User: The target is a Tat pathway signal sequence domain protein from Hyphomicrobiaceae, possibly just one domain of it.

Target sequence: MLLLGLGTAVAEEGNIAIELNKLEAHDKDCRAYFVIDNKNDNSYETLKLDIVLFRPDGVIGQRFAVELAPLKAKKRTVKLFDVAGTACDEVGSFLINEVLECKADSGEVSDCLQDISVSSRTDNQLTK

Starting nanobody, numbered sequentially along the chain: QVQLAESGGGLVQAGGSLRLSCAASGRTFSSYVMGWFRQAPGKERDFVAGISQFGDETYYADSVKGRFTITRDNYKNTLYLQMDSLKPEDTAVYYCKGVLPIYPAGVPLDVWGQGTLVTVSS

Reply: The structures and binding changes discussed here are computational predictions, not experimental observations.

User: Can I order the nanobody mutant Ile102→Gly/Tyr103→Gln without worrying about losing binding?

Reply: No, predicted binding drops sharply. In the starting CDR3, Ile102 rests against the target's Phe64, Val66, Phe81 and Val83. Tyr103 hydrogen-bonds to target Asp29, lies against Asp82 and Ala84, and pairs its backbone with that of Asp82. The mutant has no reliable modelled pose. Removing two large neighboring side chains probably strips away an anchor, though their effects cannot be separated here.

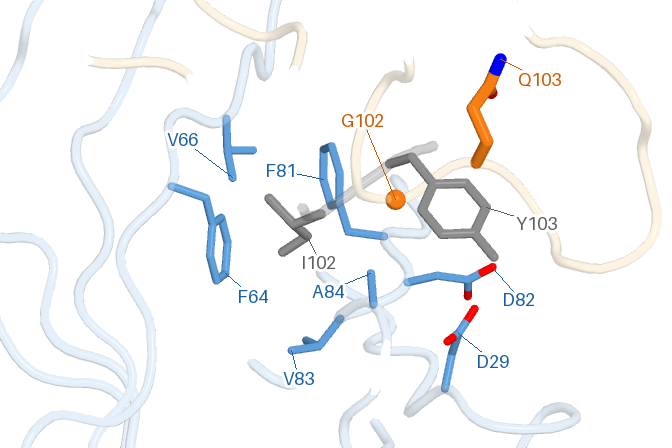
Ile102→Gly/Tyr103→Gln near target Asp29, Phe64, Phe81 and Asp82, with old side chains in gray, new ones in orange and target residues in blue. These views use one predicted model apiece and draw its polar contacts as dashes; the discussion ignores those that don't recur across predictions.

User: Does Arg27→Lys/Tyr103→Arg hurt binding?

Reply: No, it is predicted to help. Arg103 keeps the backbone hydrogen bond to target Asp82 and forms salt bridges with both Asp29 and Asp82, so a positive charge plausibly suits this acidic spot better than tyrosine does. Position 27, in CDR1, only grazes target Lys48 with either side chain. The contacts point to Arg103, but the substitutions are not tested apart. Both enter the parent sequence, the best design so far.

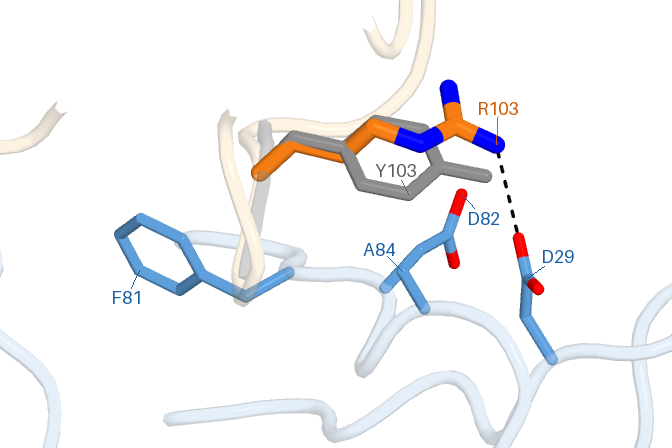
Tyr103→Arg beside target Asp29, Phe81, Asp82 and Ala84.

User: Should I expect Asp56→Glu/Leu109→Thr to leave binding intact, or change it?

Reply: Expect a change for the worse. Asp56, in CDR2, forms a salt bridge with target Arg63, whereas the longer Glu56 hardly reaches it in this model. The binder's Gln53 also loses its hydrogen bond to the Arg63 backbone, and Thr109 gives up leucine's faint contact with target Ala84. A looser hold around Arg63 may explain the decline. The parent sequence stays.

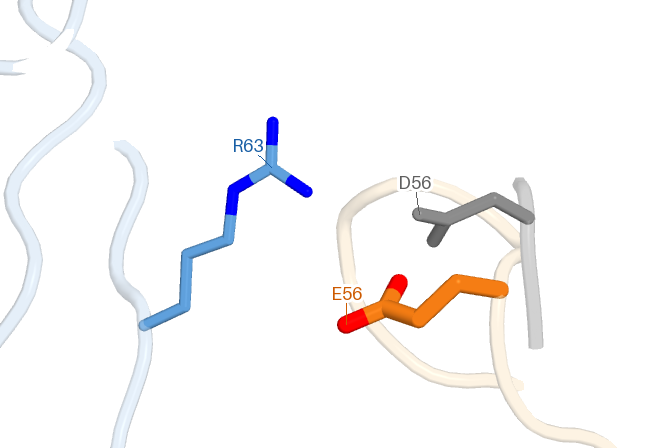
Asp56→Glu next to target Arg63.

User: Is Phe54→Trp likely to strengthen binding?

Reply: No, the prediction is weaker binding. Phe54, in CDR2, sits against the target's Asp50, Arg63, Phe64, Ala65 and Leu100. Tryptophan keeps these contacts except the one with Leu100. The larger ring presumably fits this site less snugly, so phenylalanine stays.

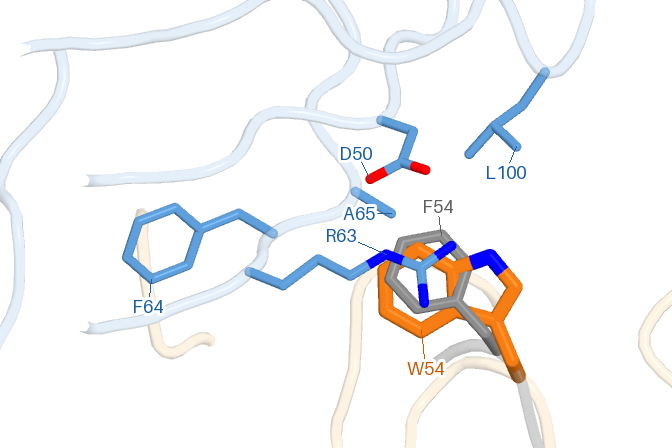
Phe54→Trp among target Asp50, Arg63, Phe64, Ala65 and Leu100.

User: Could I order Lys27→Ser/Phe54→Gly and count on keeping binding?

Reply: No, binding is expected to fall steeply, and the complex can no longer be modelled with confidence. Lys27 only brushes target Lys48 in the parent, while glycine at 54 removes the whole ring that lies between target Asp50, Arg63 and Leu100. That missing ring is the likelier cause. Neither substitution is kept.

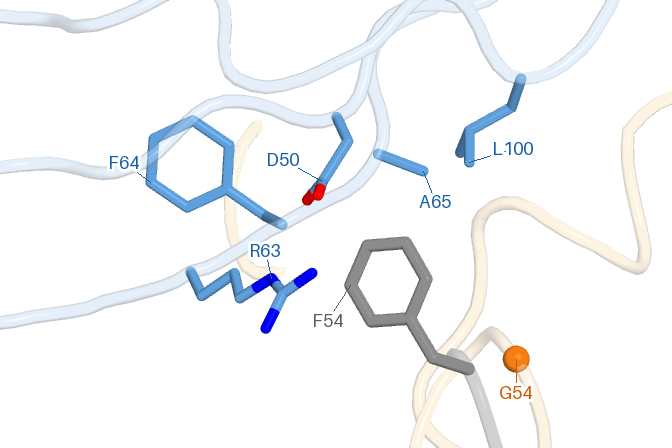
Phe54→Gly with target Asp50, Arg63, Phe64, Ala65 and Leu100.

User: Does Ser31→Tyr/Asp56→His harm binding?

Reply: Yes, it lowers predicted binding. In CDR1, Tyr31 trades serine's hydrogen bond to the target's Ala65 backbone for packing against Lys48, Ala65, Val66 and Glu67, plus a hydrogen bond to Glu67. His56, however, loses the Arg63 salt bridge and makes no lasting contact. Nearby, the binder's Gln53 shifts from the Arg63 backbone onto target Phe64, which Phe54 no longer touches. The CDR2 losses may outweigh any benefit from tyrosine, and the parent sequence stands.

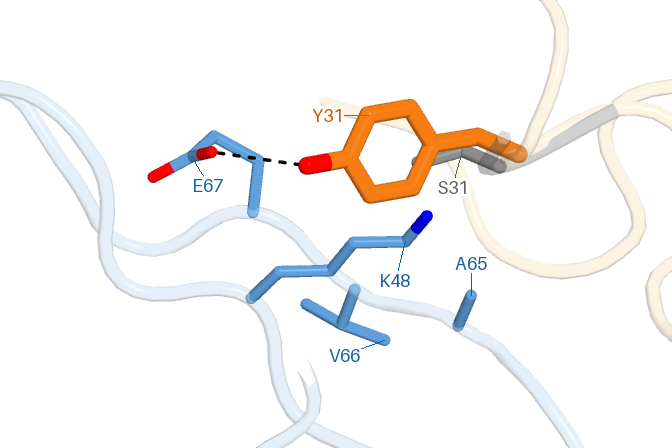
Ser31→Tyr facing target Lys48, Ala65, Val66 and Glu67.

User: Would Ile102→Gln leave binding as it is, or change it?

Reply: It changes predicted binding, much for the worse, leaving no dependable pose. Glutamine is close to isoleucine in size, but its polar amide would face the target's Phe64, Val66, Phe81 and Val83, whose side chains offer no hydrogen-bond partners. This lone substitution suggests that position 102 needs to be hydrophobic, and it is dropped.

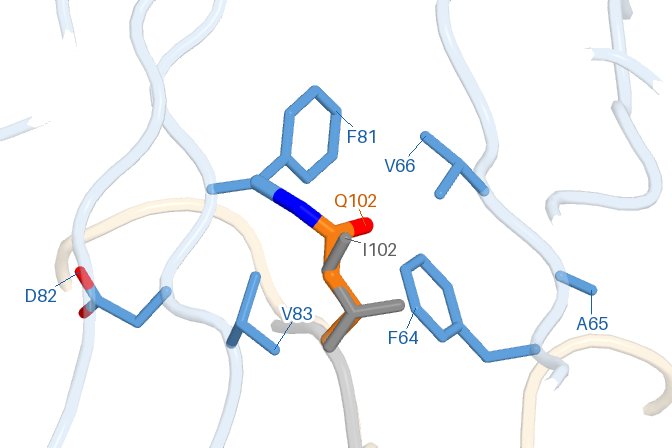
Ile102→Gln near target Phe64, Val66, Phe81 and Val83.

User: Is Gln53→Phe likely to tighten binding?

Reply: No, the model indicates that it weakens it. Phe53 lies against the target's Arg63, Phe64 and Ala65, but cannot make glutamine's hydrogen bond to the Arg63 backbone. The binder's Phe54 also loses touch with Phe64 and Ala65, and Arg103 loses its salt bridge to Asp82. The new ring seems to compete with its neighbor for the same surface, so Gln53 remains.

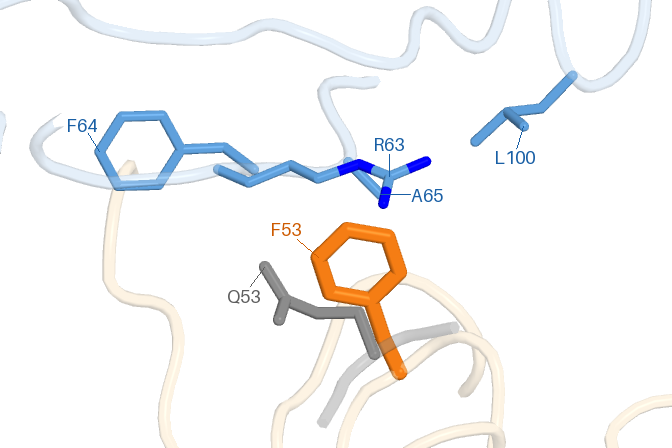
Gln53→Phe beside target Arg63, Phe64, Ala65 and Leu100.

User: Can I order Ile102→Phe without putting binding at risk?

Reply: Yes, predicted binding improves greatly. Phe102 keeps isoleucine's contacts with the target's Phe64, Val66, Phe81 and Val83, and also reaches Phe34 and Phe94. These strand residues form a hydrophobic patch rich in aromatic rings, which the larger nonpolar side chain appears to fill more completely. Phe102 joins Lys27 and Arg103 in the parent sequence.

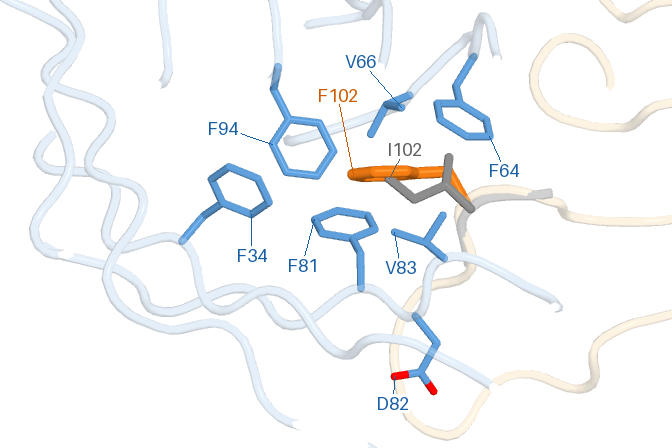
Ile102→Phe among target Phe34, Phe64, Val66, Phe81, Val83 and Phe94.

User: Does Ser30→Gly/Arg103→Thr hurt binding?

Reply: Yes, badly, according to the prediction, which finds no trustworthy pose. Glycine lacks the hydroxyl that lets Ser30 hydrogen-bond to target Lys48. Threonine is short and uncharged, so it cannot replace the salt bridges from Arg103 to Asp29 and Asp82. Either loss, or both, could be responsible. The parent sequence is unchanged.

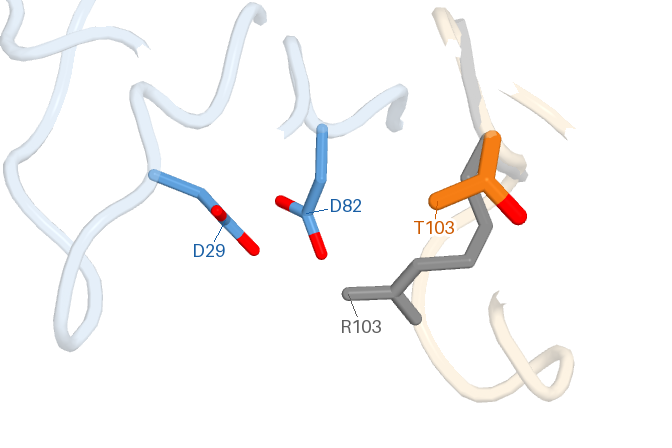
Arg103→Thr next to target Asp29 and Asp82.

User: Should I expect Ser31→Ala/Phe102→Ser to preserve binding, or alter it?

Reply: Expect it to be far weaker, with no convincing model of the complex. Alanine cannot make the side-chain hydrogen bond from Ser31 to the target's Ala65 backbone, and the small, polar Ser102 would leave the hydrophobic patch largely uncovered. Given the result with glutamine at 102, that second loss probably dominates. Both substitutions are set aside.

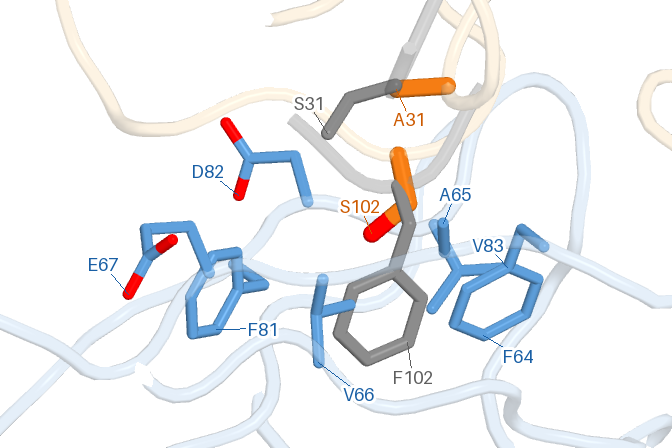
Ser31→Ala/Phe102→Ser with target Phe64, Ala65, Val66, Glu67, Phe81 and Val83.

User: Is Ser31→Leu/Val107→Thr likely to strengthen binding?

Reply: Yes, stronger binding is predicted. Leu31 gives up the hydrogen bond to the Ala65 backbone and instead nestles against the target's Lys48, Ala65, Val66 and Glu67. Lysine and glutamate have nonpolar stems, which a leucine can cover. Position 107 makes no stable target contact before or after, so Leu31 is the likelier contributor, though it is not isolated. The gain comes even though Arg103 loses its salt bridge to Asp82. Both substitutions enter the parent sequence.

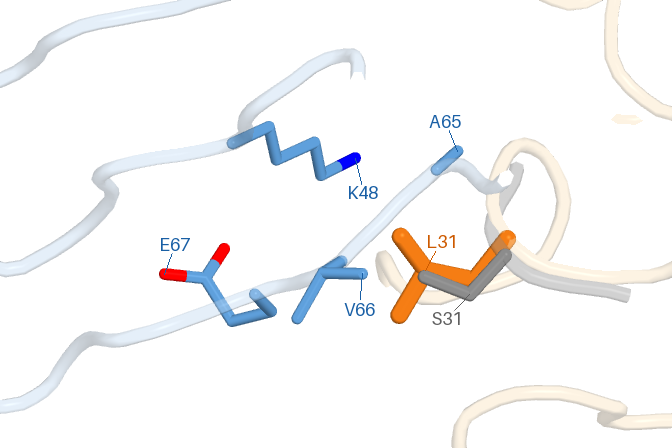
Ser31→Leu against target Lys48, Ala65, Val66 and Glu67.

User: Can I order Ser30→Asn/Phe54→Asn without worrying about binding?

Reply: No, a large loss is predicted. Asn30 keeps the hydrogen bond to target Lys48 and adds packing against it, but Asn54 merely skims Arg63 where phenylalanine made broad contact. The binder's Asp56 loses its Arg63 salt bridge and Leu31 loses Lys48, although Gln53 gains a hydrogen bond to the Ala65 backbone. The ring at 54 may therefore help hold neighboring contacts in place. The parent sequence stays.

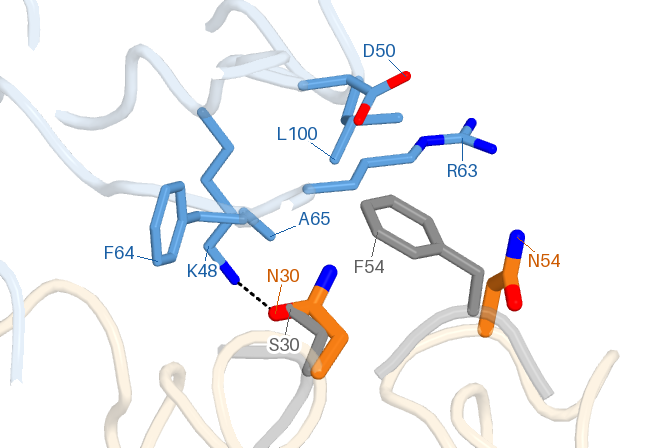
Ser30→Asn/Phe54→Asn near target Lys48, Asp50, Arg63, Phe64, Ala65 and Leu100.

User: Does Leu31→Asn impair binding?

Reply: Yes, modelled binding declines. Asn31 touches only target Ala65, giving up leucine's contacts with Lys48, Val66 and Glu67. Since the two side chains are similar in size, this single change suggests that leucine's nonpolar surface is what suits the site. Leu31 stays.

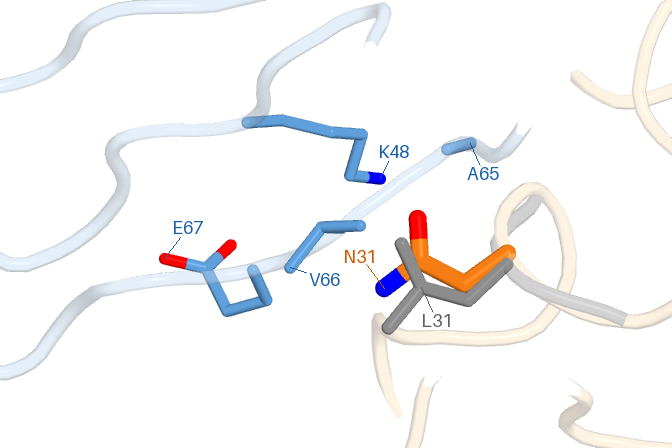
Leu31→Asn beside target Lys48, Ala65, Val66 and Glu67.

User: Will Leu31→Arg/Pro104→Thr leave binding intact, or shift it?

Reply: It shifts predicted binding steeply downward. Arg31 touches the target's Val66 and Glu67 but forms no salt bridge, and it loses Ala65 and Lys48, whose like charge may repel it. Pro104 lies against target Phe81, whereas Thr104 only grazes Leu80 and Phe81. Losing proline's rigidity could also loosen CDR3. The blame cannot be divided, and neither substitution is kept.

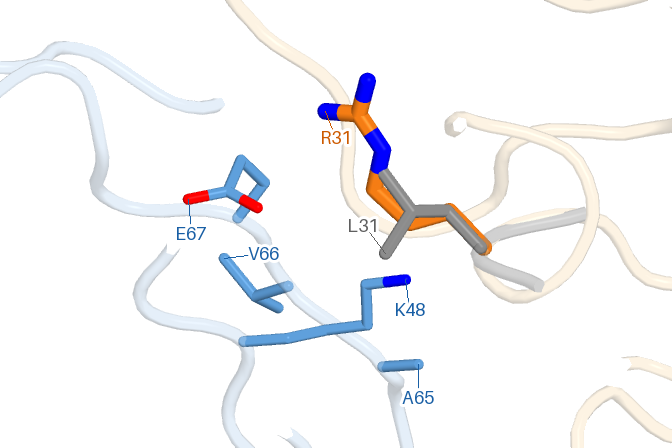
Leu31→Arg facing target Lys48, Ala65, Val66 and Glu67.

User: Is Asp56→Glu/Phe102→Val likely to improve binding?

Reply: No, it is expected to weaken it greatly. Val102 still meets the target's Phe64, Val66, Phe81 and Val83, but falls short of Phe34 and Phe94. Glu56 keeps the Arg63 salt bridge this time, so its extra length does not rule that pairing out. The binder's Gln53 gains contact with Phe64 and Arg103 regains its Asp82 salt bridge, yet these do not compensate. The smaller side chain at 102 is the probable cause, and the parent sequence stands.

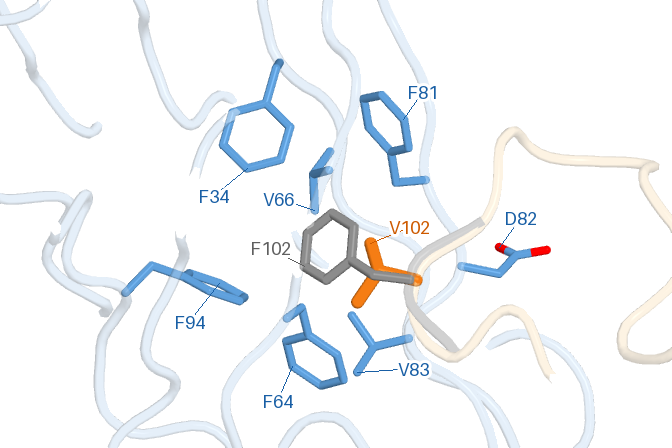
Phe102→Val among target Phe34, Phe64, Val66, Phe81, Val83 and Phe94.

User: Which design comes out best overall?

Reply: The one carrying Arg27→Lys/Ser31→Leu/Ile102→Phe/Tyr103→Arg/Val107→Thr. Its interface is modelled with confidence, and its predicted binding is far better than the starting nanobody's.

Final sequence: QVQLAESGGGLVQAGGSLRLSCAASGKTFSLYVMGWFRQAPGKERDFVAGISQFGDETYYADSVKGRFTITRDNYKNTLYLQMDSLKPEDTAVYYCKGVLPFRPAGTPLDVWGQGTLVTVSS

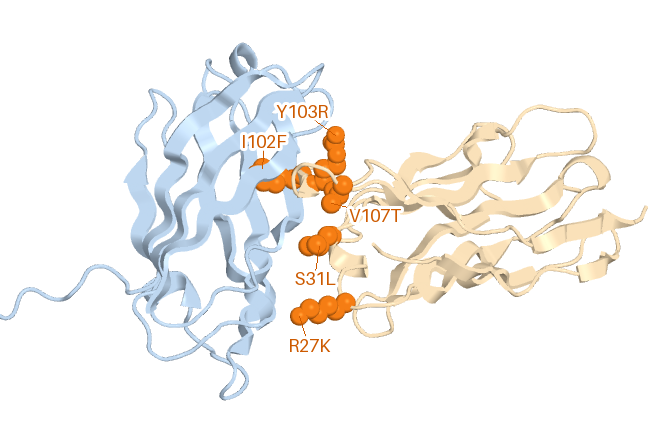
The whole final complex, with the target in pale blue, the binder in pale orange and the side chains that differ from the start as orange spheres.

User: What does this target want from a binder?

Reply: The predictions favor two aromatic anchors. Binder Phe102 covers the hydrophobic patch of target Phe34, Phe64, Val66, Phe81, Val83 and Phe94, while Phe54 sits against Asp50, Arg63, Phe64, Ala65 and Leu100. Around them, they favor a nonpolar leucine at 31, an arginine at 103 pairing with target Asp29, an aspartate at 56 for Arg63, and a hydrogen-bonding residue such as serine at 30 for Lys48, though the evidence for those last three comes from combined substitutions.

In CDR3, binder Pro101, Arg103 and Ala105 make backbone hydrogen bonds with target Ala84, Asp82 and Leu80, and Pro104 rests on Phe81, so the loop's shape looks worth preserving. Lys27 reaches target Lys48 through a backbone hydrogen bond and Thr107 has no lasting contact, so neither side chain is shown to matter.

The predictions disfavor small or polar residues at 54 and 102, and asparagine in place of Leu31. They also disfavor extra bulk in CDR2, whether tryptophan at 54 or a second ring at 53.